The binder covered a patch of the SUKH-4 immunity protein from Micromonosporaceae made of strands, their adjoining loops and a helical tryptophan, a surface that mixes aromatic and charged side chains.

Target sequence: MNDHHGGAWTLHRSDDGGVLADLVVNGGDFPWLYARVDPREGLAEVRPLFVEELRLLDGIDEDVESWEHAYEAVRNAVTLRYPDGQEVPEFLLHIDGNEAWWRWSDEPFDEQNA

Starting binder, a 122-residue nanobody: EVQLLESGGGEVQPGGSLRLSCAASGFTLSSYIMSWYRQAPGKQREWVSVIYSSGYTLYAESVKGRFTISRDNAKNTLYLQMSSLRAEDTAVYYCTSFKWSPVLLLIAEEYWGQGTLVTVKP

Predicted complex (target, then binder):
């Protein structure tokens, strides 16, 4: 029985697993979980990817392909981990300044589509 | 056919407790994201709590510490234990289920119960 559901998720660099940020959950409004970003060294390396995908998100109704490319770059650069350290299989994560919000699946999509 | 059937609503004094149940049929409850929503008269529907397939739970700030979401996978039933009830908790409570689309994590499947009324008397 899991009565605890707060705590820090972590953002990691895909290539070496290094921690880029702690995501300190401060709210939820399903389907979104919200957090403060506590940056670690290296987060600046990936911030431009998050800035670009958010910039393109405003026009997604007219140009979904540009946003998809920008978000793929995010997914290639980072992984998201639960508070217990396990990797989140699928996520849609936005970071703006020191705020983050995401939605996620506990199951890989290939298994969901089989 | 998918169905969600809420029960356990009723009238209660302030400070009281109720346990809501939601029996699911036509799907395996633990494969879905399960939520409670509520709607008070004249207000917009608001999210109350969610339990993910992994068992991870979240609560709206207005109910945190007073409400507990849980499930019994063997009975295919979702629960909401409500404690320290207040007048502002008066609402119709809805059991909901969601499953993600692979694309953009949009909601691909969504089911709603018909609701159960909770009234906290003055």
């Amino acid at each position: 029985m899991n009565d605890h559901h707060g705590g820090a998720w972590t953002l990691h660099r895909s290539d070496d697993g290094g921690v880029l940020a702690d995501l300190v959950v401060n709210g939820g409004d399903f389907p979104w979980l919200y957090a403060r970003v506590d940056p670690r060294e290296g987060l600046a390396e990936v911030r431009p990817l998050f800035v670009e995908e958010l910039r393109l998100l405003d026009g997604i109704d007219e140009d979904v392909e540009s946003w998809e490319h920008a978000y793929e770059a995010v997914r290639n650069a980072v992984t998201l981990r639960y508070p217990d350290g396990q990797e989140v299989p699928e996520f849609l994560l936005h970071i703006d300044g020191n705020e983050a919000w995401w939605r996620w699946s506990d199951e890989p999509f290939d298994e969901q589509n089989a | 056919e998918v169905q969600l059937l809420e029960s356990g609503g009723g009238e209660v004094q302030p400070g009281g407790s109720l346990r809501l149940s939601c029996a699911a049929s036509g799907f395996t409850l633990s494969s879905y994201i399960m939520s409670w929503y509520r709607q008070a008269p004249g207000k917009q529907r608001e999210w109350v709590s969610v339990i993910y397939s992994s068992g991870y739970t979240l609560y709206a700030e207005s109910v945190k510490g007073r409400f507990t979401i849980s499930r019994d996978n063997a009975k295919n039933t979702l629960y909401l234990q409500m404690s320290s009830l207040r007048a502002e908790d008066t609402a119709v409570y809805y059991c909901t289920s969601f499953k993600w689309s692979p694309v953009l994590l949009l909601i691909a499947e969504e089911y709603w119960g018909q609701g159960t009324l909770v009234t906290v008397k003055p």

Structures and outcomes alike were inferred from computed predictions of the interface, not measured. Numbering runs sequentially along each chain, without antibody conventions, and all mutations are in the binder.

Initially, the binder's Ile33, Trp47, Val50, Tyr52, Phe98 and Trp100 surrounded target Phe30. CDR2 reached target Trp9, Trp104 and Asp106, while Leu105 in CDR3 lay against target Phe91, Leu92, Arg103, Trp104 and Phe109.

## Ser53Ala and Tyr56His

In CDR2, Ser53 grazed target Asp106 and Glu107, and Tyr56 rested on target His5, Trp9 and Trp104. Ser53Ala with Tyr56His made for a far worse predicted binder. No reliable pose emerged, though a smaller, more polar ring may cover those tryptophans poorly.

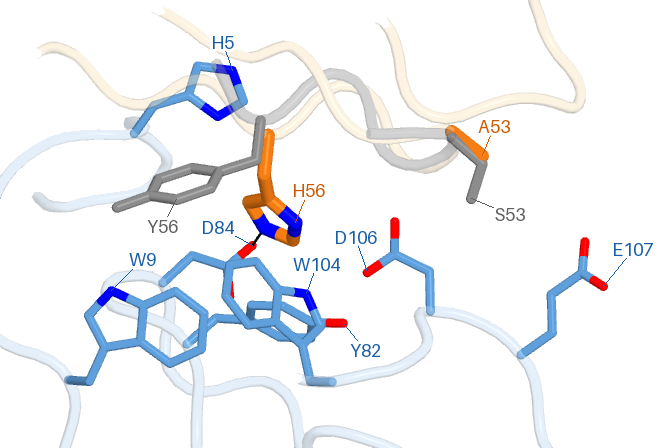
Tyr56His and Ser53Ala, with old side chains gray, new ones orange, and target residues, including Trp9, Trp104 and Asp106, blue. Only one of the repeated predictions is pictured each time, with dashes for its possible hydrogen bonds; some don't hold up in repeat predictions, and the text doesn't count them.

## Tyr52Phe and Thr57Asp

Also in CDR2, Tyr52 touched target Phe30 and Trp104, and Thr57 made a backbone hydrogen bond to target His5. In silico, this candidate's affinity declined relative to the working design. Phe52 kept both contacts, but Asp57 lost the hydrogen bond and the binder's Trp100 left target Phe30. Either loss could have mattered.

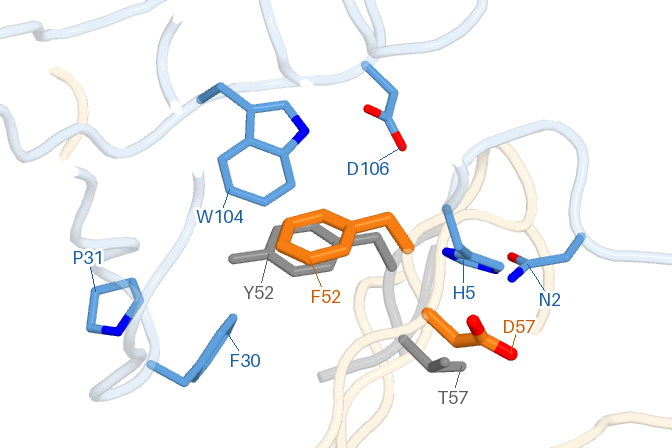
Tyr52Phe and Thr57Asp beside target His5, Phe30 and Trp104.

## Leu29Phe, Phe98Leu and Leu104Phe

Leu29 in CDR1 had no steady contact; in CDR3, Phe98 met target Phe30 and Leu104 met target Trp67. Together the mutations appeared to leave predicted binding about unchanged. Phe29 stayed uninvolved, Leu98 still reached Phe30, and Phe104 added target Glu68. Keeping these positions hydrophobic probably made the exchanges tolerable, but they were not carried forward.

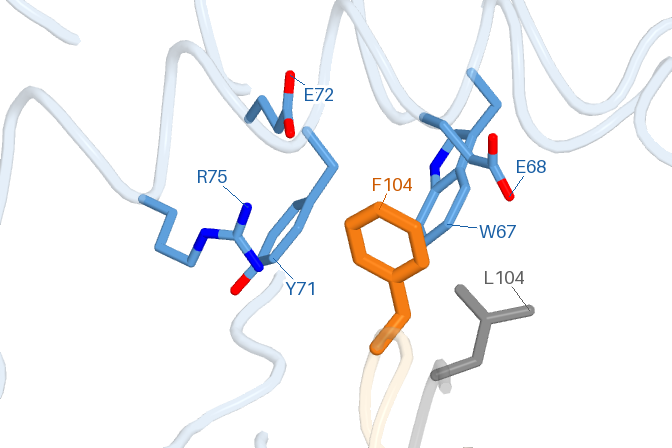
Leu104Phe near target Trp67 and Glu68.

## Ile33Met and Tyr59Arg

Ile33 in CDR1 leaned on target Phe30, and Tyr59 in CDR2 brushed target His5. In the model, the pair left the nanobody worse at binding. Met33 kept its contact, Arg59 found no steady partner, and the binder's Trp100 lost Phe30, perhaps reflecting disturbed packing around that ring.

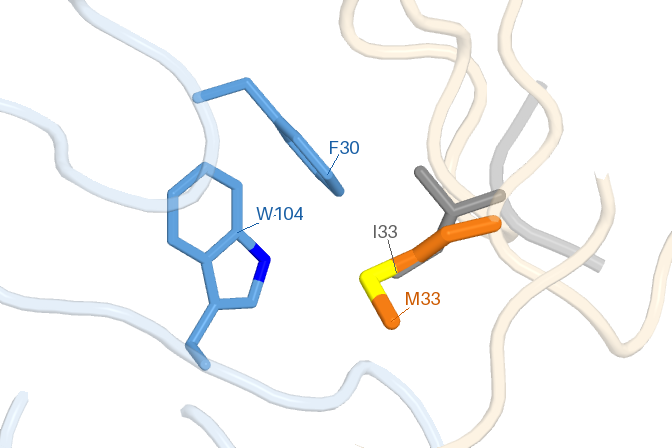
Ile33Met with target Phe30 and Trp104.

## Ser35Glu and Tyr56Trp

Ser35 just reached target Phe30, while Tyr56 covered target His5, Trp9 and Trp104. These mutations made for a much poorer predicted binder. The model could not place it confidently; a charge beside Phe30 or an oversized ring at position 56 could be responsible.

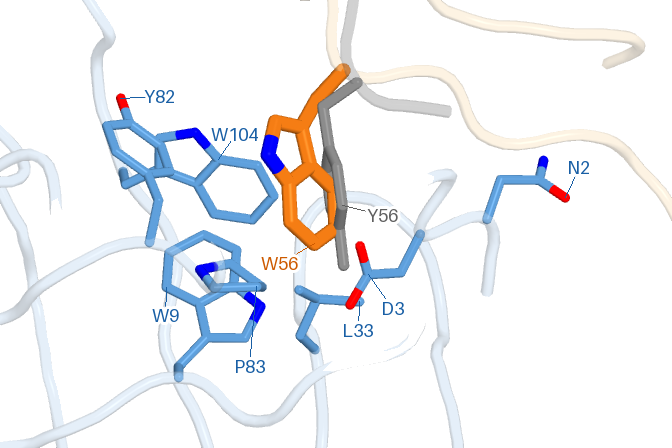
Tyr56Trp among target Trp9, Leu33 and Trp104.

## Ser54Pro and Leu58Arg

In CDR2, Ser54 hydrogen-bonded to target Asp106 through backbone and side chain, and Leu58 sat on target Leu33. Computed affinity fell sharply, leaving no dependable pose. Proline lacks both of serine's donors, and arginine brings charge to a hydrophobic contact, so either may have hurt.

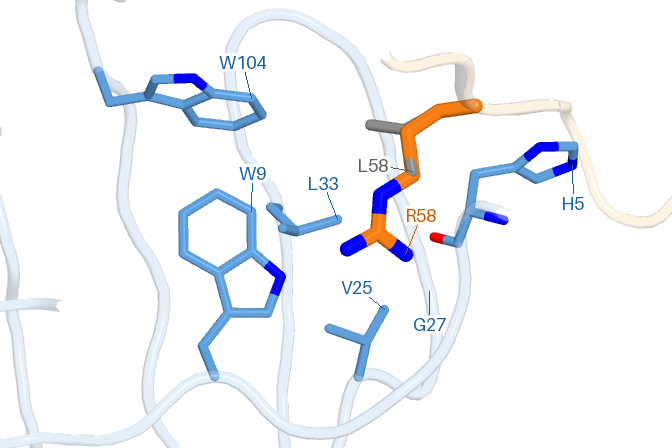
Leu58Arg laid onto the earlier pose, near target Trp9, Val25 and Leu33.

## Phe98Leu and Val103Ile

Phe98 touched target Phe30, whereas Val103, further along CDR3, had no steady contact. The pair appeared to improve predicted binding greatly, and this candidate became the working design.

The pose shifted. Leu98 only grazed Phe30, while Ile103 met target Trp67 and Tyr71 and made a backbone hydrogen bond to target Arg103. The binder's Ser53 gained one to target Asp106. Recruiting position 103 seems the likelier cause, since Phe98Leu had appeared in a neutral candidate, but neither mutation was tested alone.

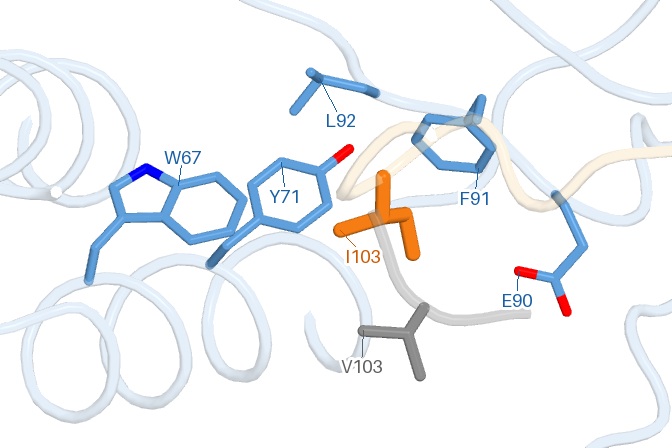
Val103Ile near target Trp67 and Tyr71, with the old binder laid onto the new pose.

## Pro102Ser, Leu104Phe and Leu105Gly

Pro102 now lay against target Glu90, Phe91 and Arg103 through Ser105, with a backbone hydrogen bond to Arg103. Leu104 touched target Val64, Trp67 and Glu68, and Leu105 only target Arg103. In the model, the three mutations left the nanobody better at binding, and all joined the working design.

Ser102 and Gly105 made only glancing contacts, Phe104 bridged target Trp67 and Leu92, and Ile103 exchanged target Tyr71 for Glu90 and Leu92. Smaller, more flexible neighbours may have let the isoleucine settle against the strands.

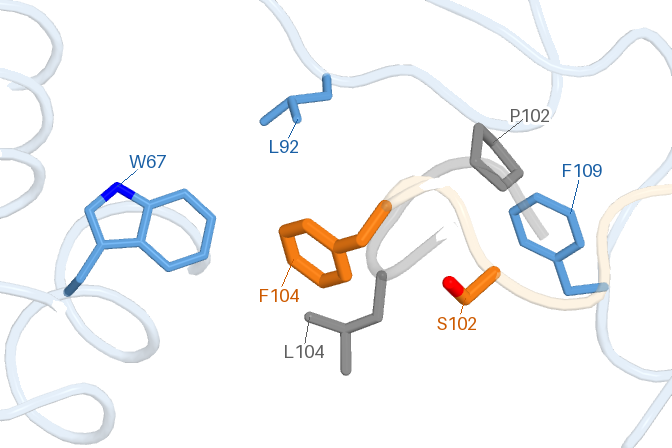
Pro102Ser and Leu104Phe near target Trp67, Leu92 and Phe109, with the old binder laid onto the new pose.

## Ser31Lys and Ile103Leu

Ser31 in CDR1 skimmed target Glu107. Ile103 nestled among target Glu90, Phe91, Leu92, Arg103, Trp104 and Phe109, keeping its backbone bond. In silico, affinity declined from that of the working design. Lys31 had no steady partner and Leu103 preserved every interaction, so the contacts do not explain the result.

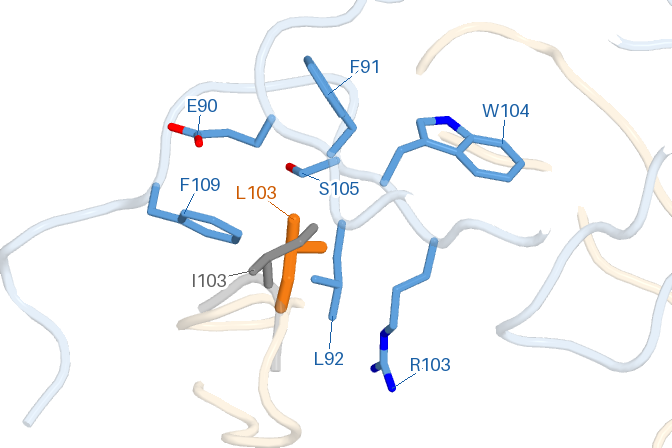
Ile103Leu among target Phe91, Leu92, Arg103 and Phe109.

## Ile33Glu, Tyr52Met and Phe104Ile

Ile33 and Tyr52 flanked target Phe30, Tyr52 also met target Trp104, and Phe104 spanned target Trp67 and Leu92. The mutations made for a far weaker predicted binder. In a shifted pose, Glu33 stayed against Phe30 while the binder's Met52 and Trp100 lost it, and Ile104 traded target Leu92 for Val64 and Glu68. A carboxylate probably suits that aromatic cluster poorly, though its effect was not isolated.

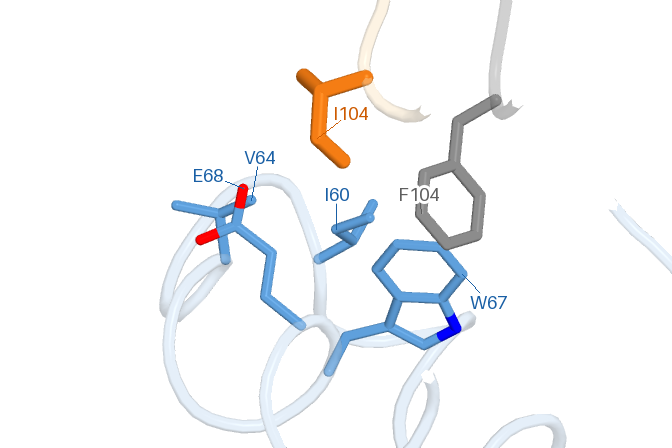
Phe104Ile near target Val64, Trp67 and Glu68, with the old binder laid onto the new pose.

## Tyr52Ile and Lys99Tyr

Tyr52 bridged target Phe30 and Trp104, and Lys99 in CDR3 scarcely reached target Glu107. The pair appeared to impair predicted binding severely. Without a trustworthy pose, one can only suspect that branched isoleucine was a poor substitute for a flat ring.

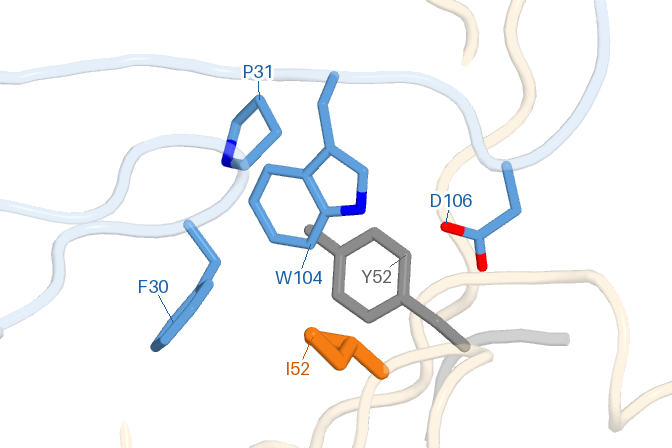
Tyr52Ile beside target Phe30, Pro31 and Trp104.

## Trp100Tyr and Gly105Tyr

Trp100 spanned target Phe30, Pro31, Arg103 and Phe109, while Gly105 brushed target Arg103. In the model, these mutations left the nanobody worse at binding. Tyr100 kept only Phe109. Tyr105 hydrogen-bonded to the target backbone at Glu90, Phe91 and Arg103, but Ile103 lost target Glu90, Phe91 and Leu92, suggesting competition for one site.

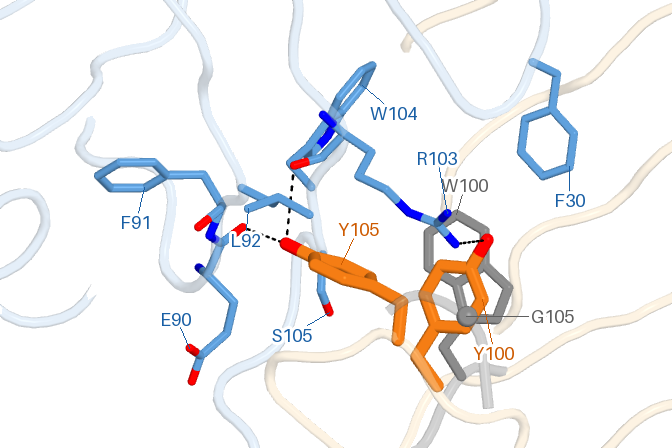
Trp100Tyr and Gly105Tyr with target Phe30, Glu90, Phe91 and Arg103.

## Ser54Gly, Gly55Glu and Ile103Val

Ser54 held target Asp106, Gly55 had no steady contact, and Ile103 filled the site around target Phe91. This candidate made for a much worse predicted binder. Gly54 retained only the backbone bond, Glu55 found no partner, and Val103 lost packing against target Arg103 and Trp104. Trimming two anchors probably cost binding, and Glu55 may also have repelled Asp106.

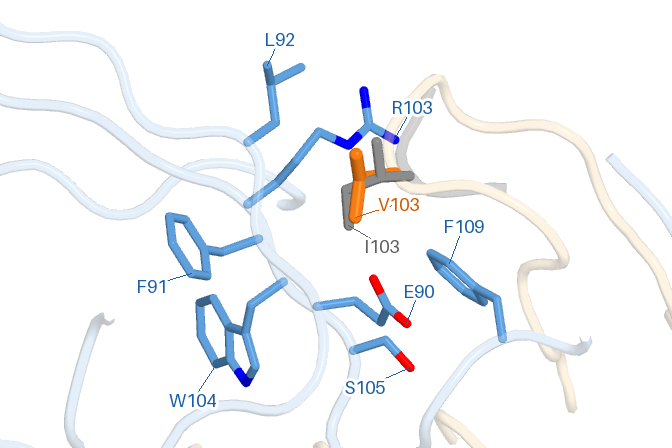
Ile103Val among target Phe91, Leu92, Arg103 and Trp104.

## Lys99Ser, Ser101Leu and Phe104Glu

Lys99 and Ser101 lightly touched target Glu107 and Phe109 respectively, and Phe104 lay on target Trp67 and Leu92. Computed affinity dropped far below that of the working design. Ser99 lost contact, Leu101 stayed marginal, Glu104 kept only Trp67, and the binder's Trp100 left target Phe30. Charge on a hydrophobic patch is a plausible contributor.

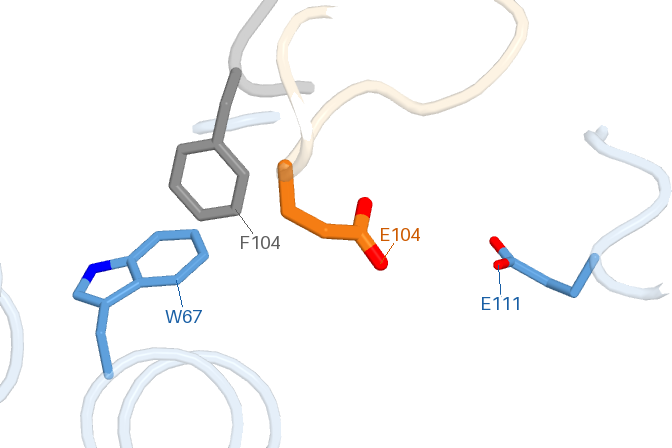
Phe104Glu near target Trp67 and Glu111, with the old binder laid onto the new pose.

## Val50Trp, Ile103Thr and Gly105Lys

Val50 in CDR2 touched target Phe30, Ile103 occupied the strand site, and Gly105 grazed target Arg103. The mutations appeared to impair modelled binding greatly. The pose moved: Trp50 spread over target Phe30, Pro31, Leu33 and Trp104, and the binder's Tyr52 lost Phe30. Thr103 disengaged and Lys105 made only faint contacts. Both crowding and the loss of a hydrophobic anchor may have contributed.

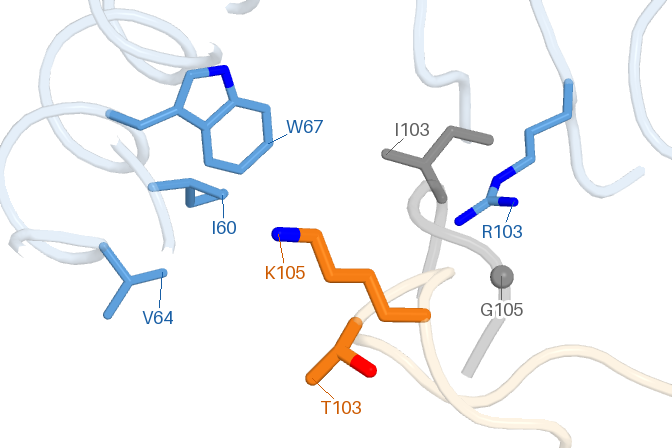
Ile103Thr and Gly105Lys near target Val64, Trp67 and Arg103, with the old binder laid onto the new pose.

## Gly55Leu and Tyr56Phe

Gly55 had no steady partner, while Tyr56 now touched target His4, Trp9, Leu33 and Trp104. In the model, the pair left the nanobody binding less well. Leu55 remained unengaged and Phe56 lost His4. The tyrosine hydroxyl may matter, or the CDR2 turn may need glycine's flexibility.

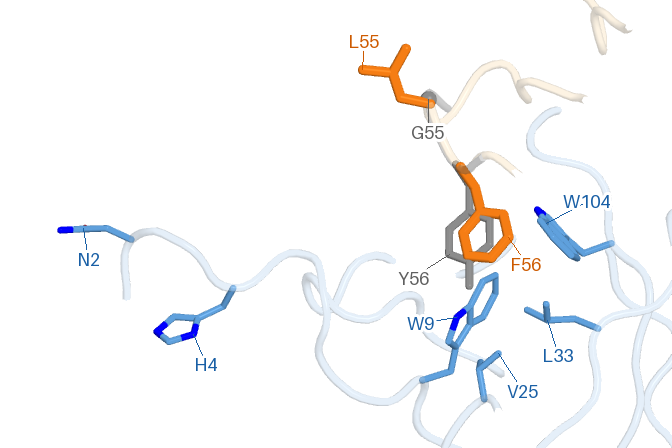
Tyr56Phe and Gly55Leu near target His4, Trp9, Leu33 and Trp104.

## Ser102Pro, Ile103Leu and Gly105Leu

Ser102 and Gly105 skimmed target Phe109 and Arg103 respectively, while Ile103 held the strand site. These mutations made for a far worse predicted binder. In a shifted pose, Pro102 met target Phe109 and Glu111, Leu105 took over the site, Leu103 came away, and Phe104 lost target Leu92. This resembled the starting arrangement, apparently a less favorable way to fill the site.

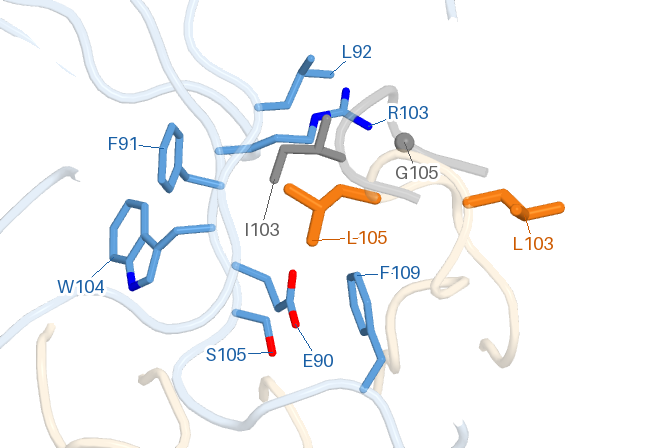
Ile103Leu and Gly105Leu near target Phe91, Leu92 and Arg103, with the old binder laid onto the new pose.

## The resulting design

The best design carried Phe98Leu, Pro102Ser, Val103Ile, Leu104Phe and Leu105Gly. It was predicted to bind far better than the start, with a confidently modelled interface.

Final sequence: EVQLLESGGGEVQPGGSLRLSCAASGFTLSSYIMSWYRQAPGKQREWVSVIYSSGYTLYAESVKGRFTISRDNAKNTLYLQMSSLRAEDTAVYYCTSLKWSSIFGLIAEEYWGQGTLVTVKP

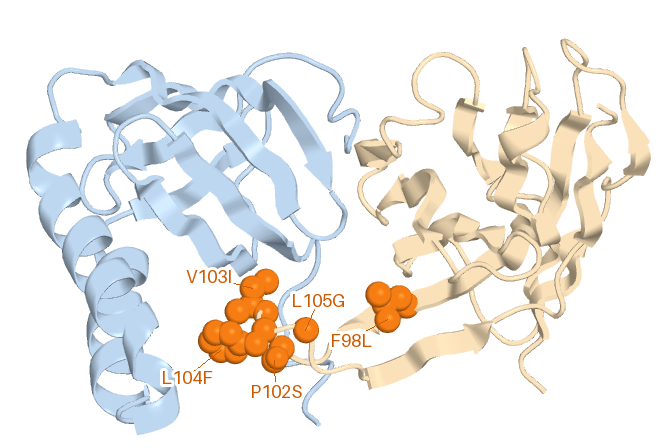
The final complex, with the target pale blue, the binder pale orange and side chains that differ from the start as orange spheres.

## What this target wants

The predictions favor a hydrophobic collar around target Phe30, supplied by binder Ile33, Trp47, Val50, Tyr52, Leu98 and Trp100. In CDR2 they favor serines at 53 and 54 to hydrogen-bond with target Asp106, Tyr56 across target Trp9 and Trp104, and Leu58 on target Leu33. In CDR3 they favor Ile103 against the strands, its backbone bonded to target Arg103, with Phe104 joining target Trp67 and Leu92 and small residues at 102 and 105.

They disfavor charge at hydrophobic contacts, proline at binder position 54, bulk at 105, and even conservative replacements of Tyr52, Tyr56, Trp100 or Ile103. Because every candidate combined mutations, each single-position preference remains an inference.